The binder covers a patch of glucose-6-phosphate isomerase from Bacillota where strands, loops and short helices present a mixture of tyrosines, lysines and glutamates. No binding experiment informs this account: structures and outcomes alike are computed.

Target: MKVIEPSVIHHIQNGVLEGKDIESYTKRYHEVNYLYEKQREDDPIVYEVYSYSKGKDILGNLNWGLTVLKPVYSHNECNMTKGHFHVNKDCAEIYFGIAGVGLLLLMDEEGHTWAEKVYEGSLHHIDGRIAHRLVNTGDEDLKVGACWPTSAGHDYHAIEKREFGYRVYKRNGQIEFEKR

Starting minibinder, 69 residues: MNYTEEEAKALIRDFMRKGLGFTDAEIEAFMDNPEEMRKMFEAMRKNAGNLDMILDDMYDIIRQWRKQQ

Predicted starting complex, target first:
Amino acid sequence: MKVIEPSVIHHIQNGVLEGKDIESYTKRYHEVNYLYEKQREDDPIVYEVYSYSKGKDILGNLNWGLTVLKPVYSHNECNMTKGHFHVNKDCAEIYFGIAGVGLLLLMDEEGHTWAEKVYEGSLHHIDGRIAHRLVNTGDEDLKVGACWPTSAGHDYHAIEKREFGYRVYKRNGQIEFEKR
Amino acid sequence: MNYTEEEAKALIRDFMRKGLGFTDAEIEAFMDNPEEMRKMFEAMRKNAGNLDMILDDMYDIIRQWRKQQ
């Protein structure tokens, strides 16, 4: 019987995802500043994404990923991912909190928005009909693992037409929600 | 996978029309801007072989352009 090393390791202690077949990208503030009500003047890195995939758009196949969302505030507005619905409504997704603190904003197809707290060890099932967006509410990187089907897709048009119902701010140490 | 210029333009039009619901007039206004098209071609080259990342970058480019209009 042949025993081999895995090609990928997700290091639990520091949240690092490394190995073979990992793709990554970063976003700088200027690329996504359209998300925020008031913009910063500098251009920090706002998030990094790492993805392990063994083939795209293969029925039943899964991706594993890591999102590292920086503690960057835009005039007190918390840093966030752009959010999306899945193209394939049968495809759920799992998020797993690794480090930091934040919120997972969730929105149904009627625009109703709610949130789940994200922290080390939090586990989130996201139904395929529910849009999702990470928000960093802390002072350190928010690190979230993810598992999703390769056939899920990202529906940007649906988000553009039906935005999440609230903006999220941190003012005087308190998380505040402003209805859009 | 590398795209020819014509394949890249076709992808951009298809994404804007079918993916984002833009009109033909809006699409041509975007595509007539050389700076925006340069960003699009760079995103496609940077993320060659990963359509999801290409579309993610293209979306940000289009949203930035739209905010400036």

The binder's fourth helix supplies most of the initial contacts. Its aspartates pair with target K27 and K82, and its far end lies against target Y34, while the first helix reaches target Y156 and H157. Each candidate is built on the best design so far, called the reference, and its replacements are kept only if it improves on that design.

## Candidate 1

R63M+Q64L alters two residues resting on target Y34; Q64 also hydrogen-bonds to target N33 and the H30 backbone. Against the starting design, the predicted binding advantage goes to the candidate, which becomes the reference. Both new side chains lie on Y34, and L64 also meets target E31. Nonpolar cover for the ring plausibly outweighs the lost hydrogen bonds, though neither replacement is tested alone.

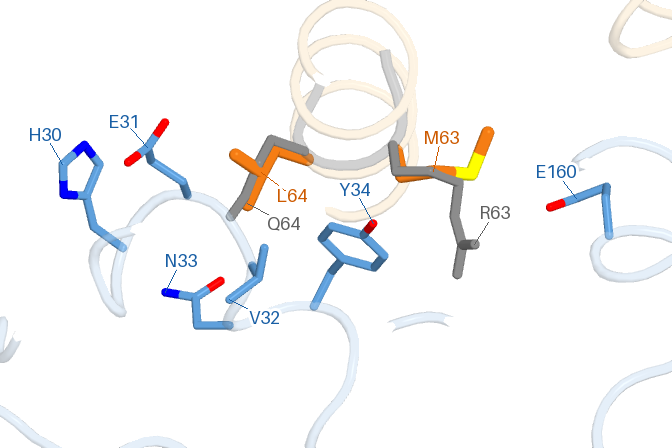
R63M+Q64L near target E31, N33 and Y34, with old side chains gray, new ones orange and target residues blue. The close-ups each come from a single predicted structure, whose polar contacts are dashed; only those that persist from model to model count as bonds in the text.

## Candidate 2

N50K+R66K changes a loop asparagine that hydrogen-bonds to target E23 and touches target K56, and an arginine paired with target E160. Put simply, the binder is predicted to hold about as before, so neither is kept. K50 rests against E23 and K66 preserves the salt bridge, suggesting an even exchange.

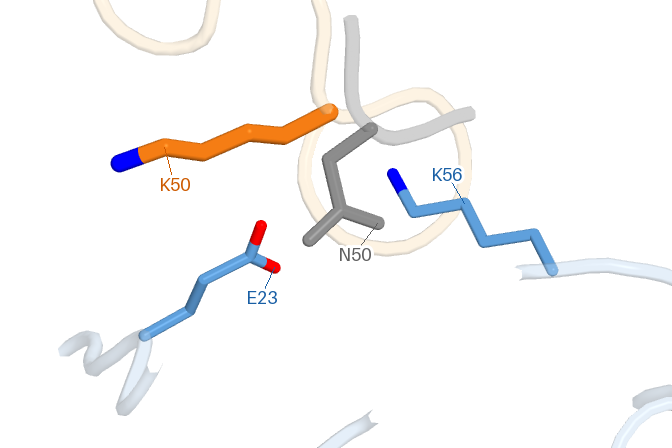
N50K beside target E23 and K56.

## Candidate 3

In D52E+D56Y+R66E, the original D52 grazes target H154, D56 bridges target K27 and K82 and hydrogen-bonds to Y156, and R66 pairs with target E160. Swapping these in is expected to leave a weaker binder. The binder shifts: E52 brushes target V87, Y56 scarcely reaches K82, and E66 finds target K161. Losing the carboxylate between two lysines is a likely contributor.

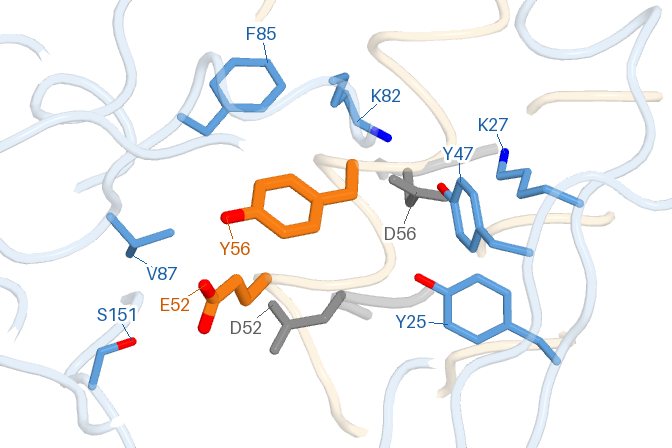
D52E+D56Y near target K27, K82 and V87.

## Candidate 4

R66Y replaces the arginine paired with target E160. In predicted binding, the reference has a large advantage. The candidate cannot be placed reliably, so no contacts explain the loss; a rigid ring may fit poorly here.

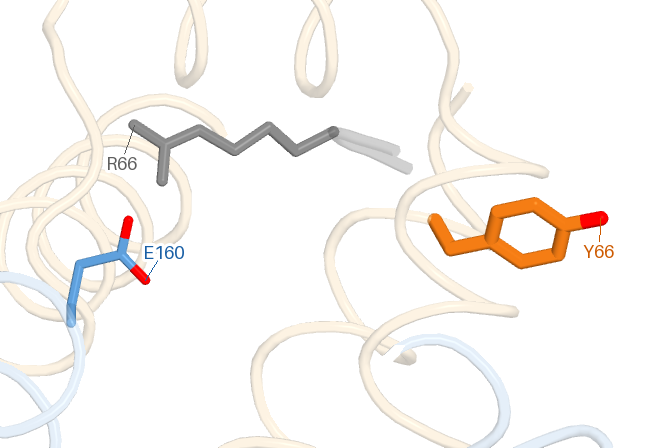
R66Y near target E160, with the candidate laid onto the reference pose.

## Candidate 5

D60G+M63Q changes two residues lying on target Y34; D60 also hydrogen-bonds to it and bridges target K27 and K82. The pair makes the modelled binder stick far less tightly, and no dependable pose emerges. Glycine removes the carboxylate and tends to loosen helices, either of which could contribute.

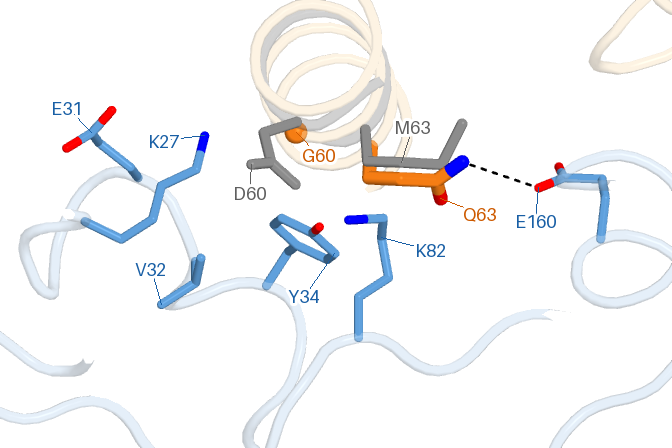
D60G+M63Q among target K27, Y34, K82 and E160.

## Candidate 6

L64E puts an acid where leucine touches target E31 and Y34. The swap leaves a weaker predicted binder. E64 still meets Y34 and hydrogen-bonds to the target backbone at N33 and Y34, but this probably fails to repay the cost of partly burying a negative charge near E31.

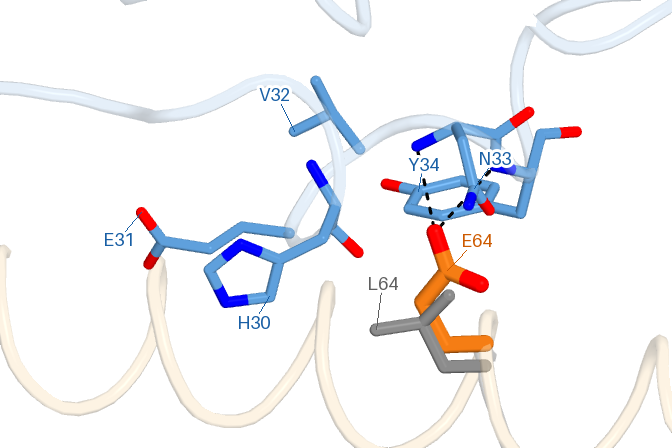
L64E beside target E31, N33 and Y34.

## Candidate 7

K67R enlarges a basic side chain resting on target Y34. Against the reference, computed binding is a tie, and the lysine stays. R67 adds a hydrogen bond to the Y34 backbone while binder G19 loses one to target H157, changes that may cancel.

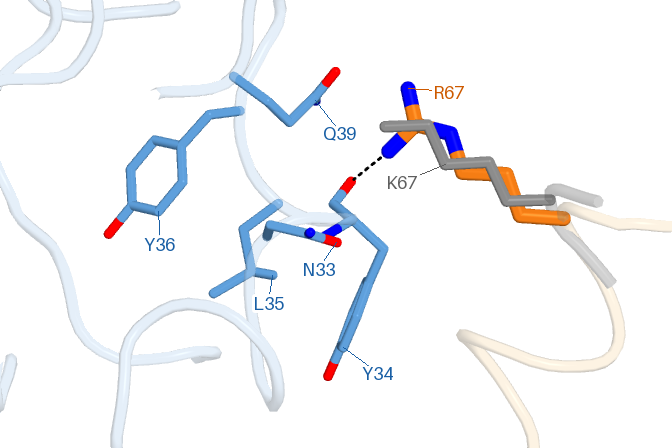
K67R near target Y34, Y36 and Q39.

## Candidate 8

M53R replaces a methionine early in the fourth helix that lies against target E23 and Y25. Put simply, the binder is predicted to stick more tightly, and this becomes the reference. R53 keeps the Y25 contact but approaches the like charge of target K27. The contacts alone do not explain the gain; longer-range attraction to E23 is one possibility.

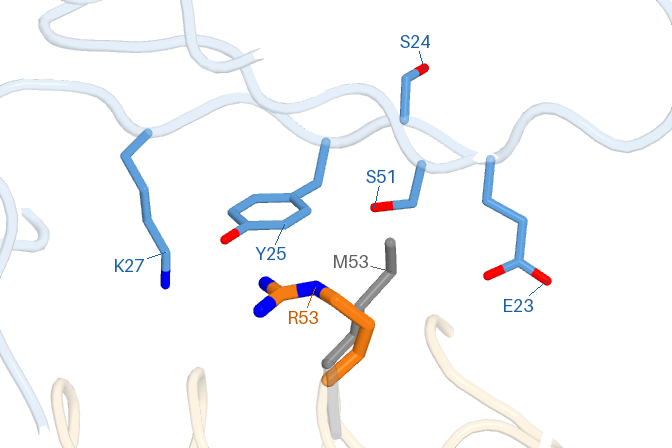
M53R beside target E23, Y25 and K27.

## Candidate 9

R53D reverses the charge of the residue lying on target Y25 near K27. Swapping it in is expected to leave a much weaker binder. D53 still touches Y25 but sits close to target E23, suggesting repulsion between the acids.

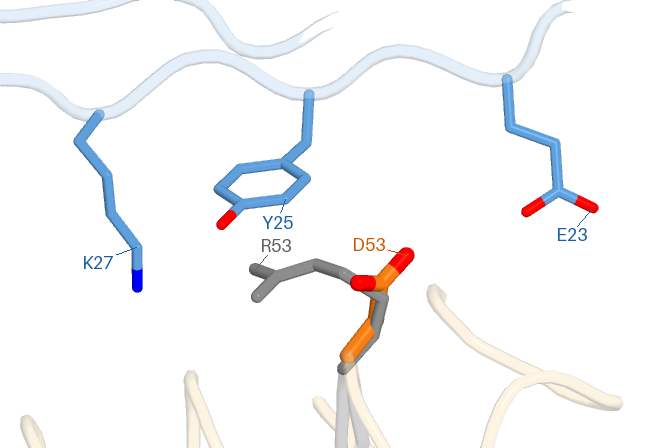
R53D beside target E23, Y25 and K27.

## Candidate 10

A10Q+L64V+K67R changes a first-helix alanine without a lasting target contact, the leucine on target E31 and Y34, and the lysine on Y34. The predicted advantage goes to the candidate, and all three replacements enter the reference. Q10 finds no steady partner, V64 keeps the leucine's contacts, and R67 hydrogen-bonds to the target backbone at Y34, Y36 and E37. Since K67R alone ties in an earlier background, the smaller valine may help arginine settle, but credit belongs to the set.

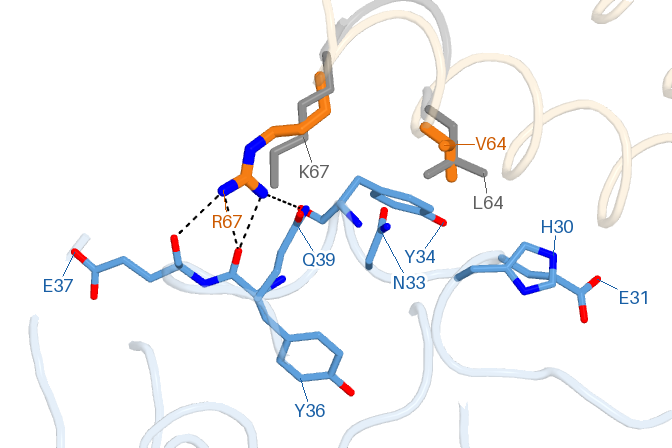
L64V+K67R against target E31, Y34, Y36 and E37.

## Candidate 11

G19L+M63D+R67A alters a glycine grazing target H157, a methionine on target Y34 and E160, and the arginine holding the target backbone. Together they make the binder stick far less tightly in the prediction, with no credible pose. Lost arginine hydrogen bonds and an acid near E160 are both plausible causes.

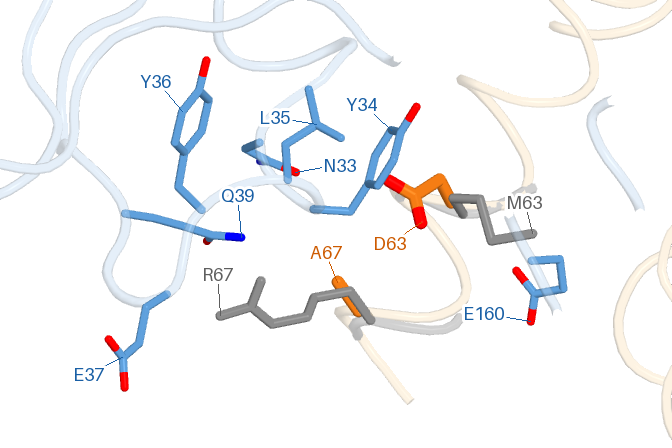
M63D+R67A, laid onto the reference pose, near target Y34, E37 and E160.

## Candidate 12

In F15L+Y59R+D60P, the original F15 brushes target Y156, Y59 lies among target Y34, K82 and Y156, and D60 engages target K27, K82 and Y34. The exchange leaves a far weaker predicted binder, whose placement is uncertain. Proline probably disrupts the helix while removing salt bridges, though its share is not isolated.

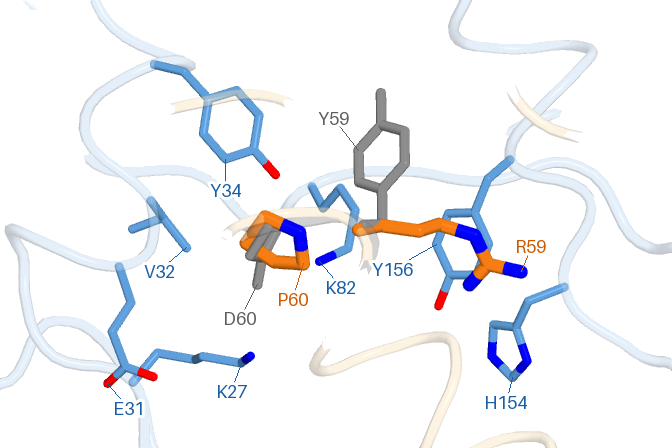
Y59R+D60P, laid onto the reference pose, near target K27, Y34, K82 and Y156.

## Candidate 13

M63Q, now alone, changes the methionine touching target Y34 and E160. Candidate and reference tie in predicted binding, so methionine remains. Q63 still lies on Y34 and hydrogen-bonds to E160, apparently a fair substitute. This points to D60G as the main liability in candidate 5.

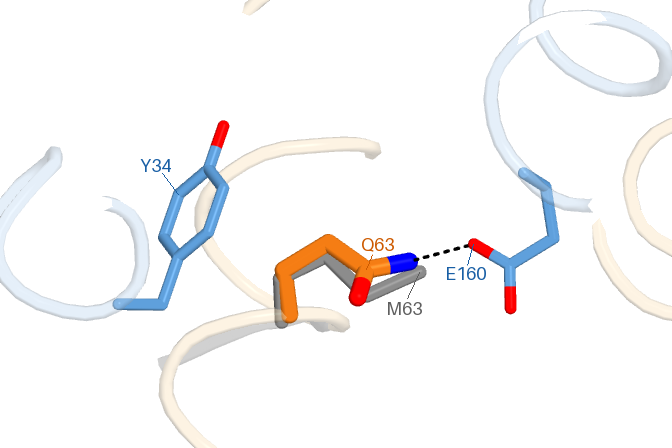
M63Q beside target Y34 and E160.

## Candidate 14

R53N shortens and neutralizes the side chain on target Y25. In short, the modelled binder sticks less tightly. N53 keeps that contact and avoids the like charge at target K27, so arginine's reach or charge seems to be worth more than that relief.

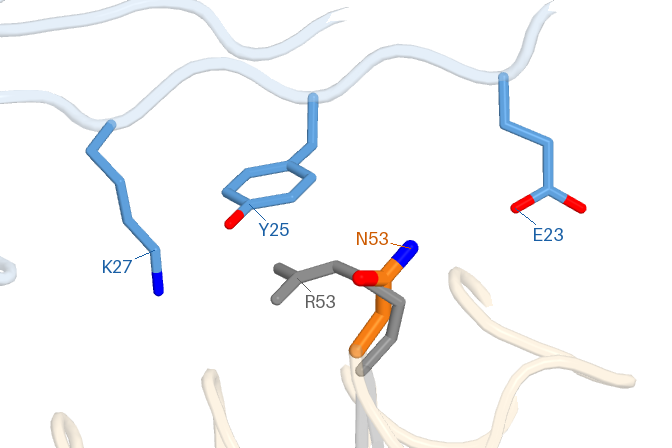
R53N near target E23, Y25 and K27.

## Candidate 15

G19S adds a side chain where the first helix skims target H157. Swapping it in is expected to leave an equally good binder, and it is not retained. S19 makes backbone hydrogen bonds to H157, perhaps offset by the one binder D56 loses to target Y156.

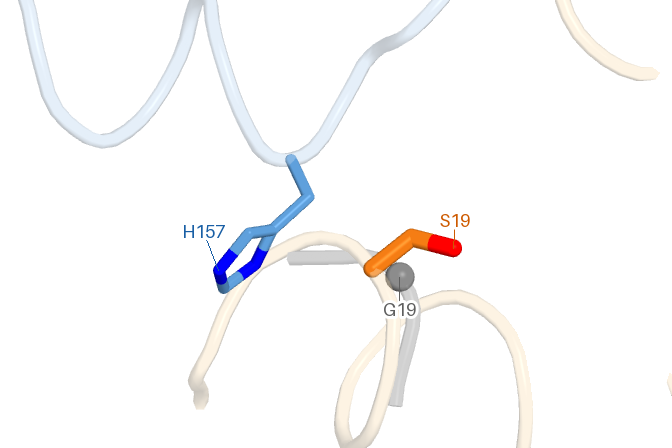
G19S beside target H157.

## Candidate 16

R53I+V64I changes the arginine on target Y25 and the valine on target E31 and Y34. Computed binding favors the reference by a wide margin. Both isoleucines keep those partners, while binder R67 trades a hydrogen bond to the target backbone at E37 for one at N33. Such small changes hardly explain the drop, although losing R53 fits the earlier results.

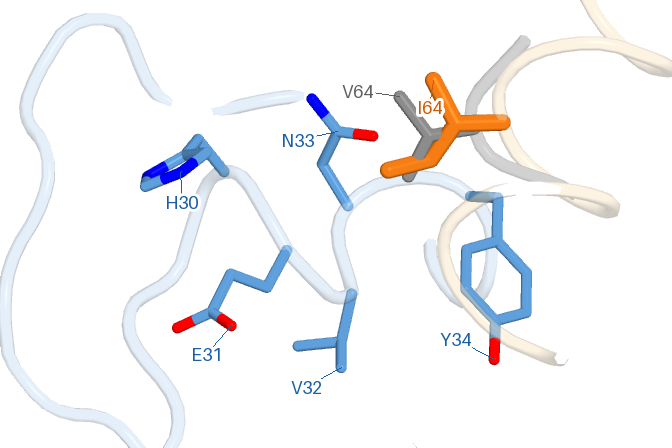
V64I against target E31, N33 and Y34.

## Candidate 17

Y59H+R66K replaces the tyrosine among target Y34, K82 and Y156 and the arginine paired with target E160. Put simply, the predicted grip is about the same, and the reference stands. H59 leaves Y34, retains the other two contacts and hydrogen-bonds to K82 and E160. That may compensate for K66, which here has no stable partner.

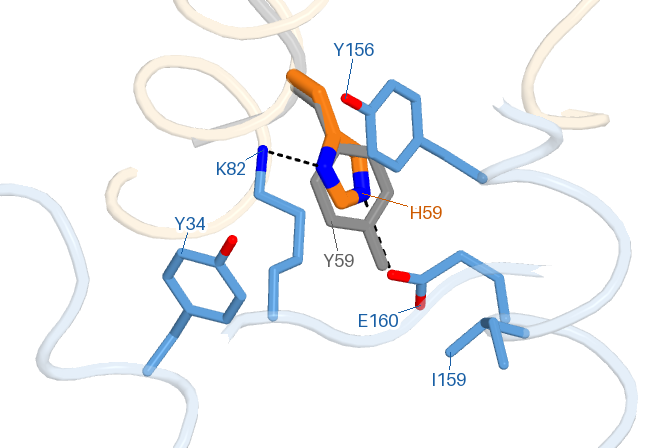
Y59H among target Y34, K82, Y156 and E160.

## Candidate 18

In N50H+L55Y+Y59R, the original N50 hydrogen-bonds to target E23, L55 has no lasting target contact, and Y59 touches target Y34, K82 and Y156. These swaps leave a much weaker predicted binder with no trustworthy pose. Arginine near K82 may be repelled, as it may be in candidate 12, but neither case isolates it.

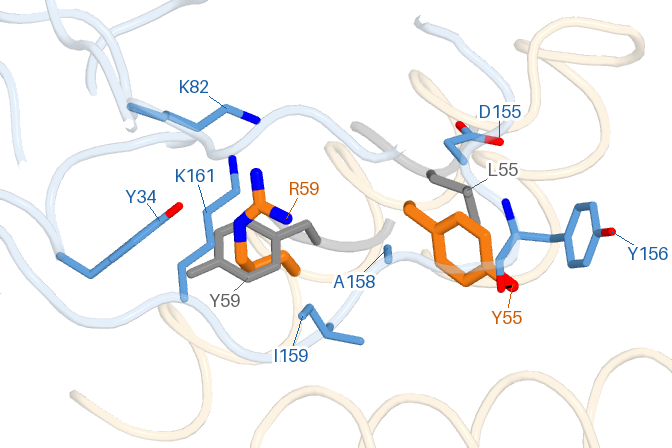
L55Y+Y59R near target Y34, K82 and Y156.

## The resulting interface

The best design is candidate 10, which carries A10Q+M53R+R63M+Q64V+K67R relative to the start and is predicted to bind far better, in a confidently modelled pose.

Final sequence: MNYTEEEAKQLIRDFMRKGLGFTDAEIEAFMDNPEEMRKMFEAMRKNAGNLDRILDDMYDIIMVWRRQQ

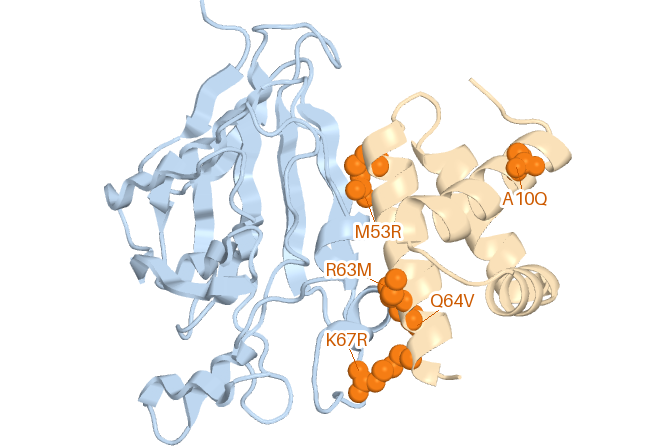
The whole final complex, with the target pale blue, the binder pale orange and side chains that differ from the start as orange spheres.

The predictions favor an intact fourth helix with acids at binder positions 56 and 60 facing target K27 and K82, and a ring, tyrosine or histidine, at 59 against target K82 and Y156. At binder position 53 they prefer arginine, lying on target Y25. Around target Y34, they favor a binder with methionine or glutamine at 63, valine or leucine at 64 and, alongside valine, arginine at 67 reaching the target backbone. Either arginine or lysine serves at 66, near target E160.

They disfavor acids at binder positions 53 and 64, asparagine at 53 and tyrosine at 66. On the less direct evidence of combined replacements, they also discourage removing either central aspartate, placing isoleucine at 53 or arginine at 59, introducing an acid at 63, and trimming 67 to alanine.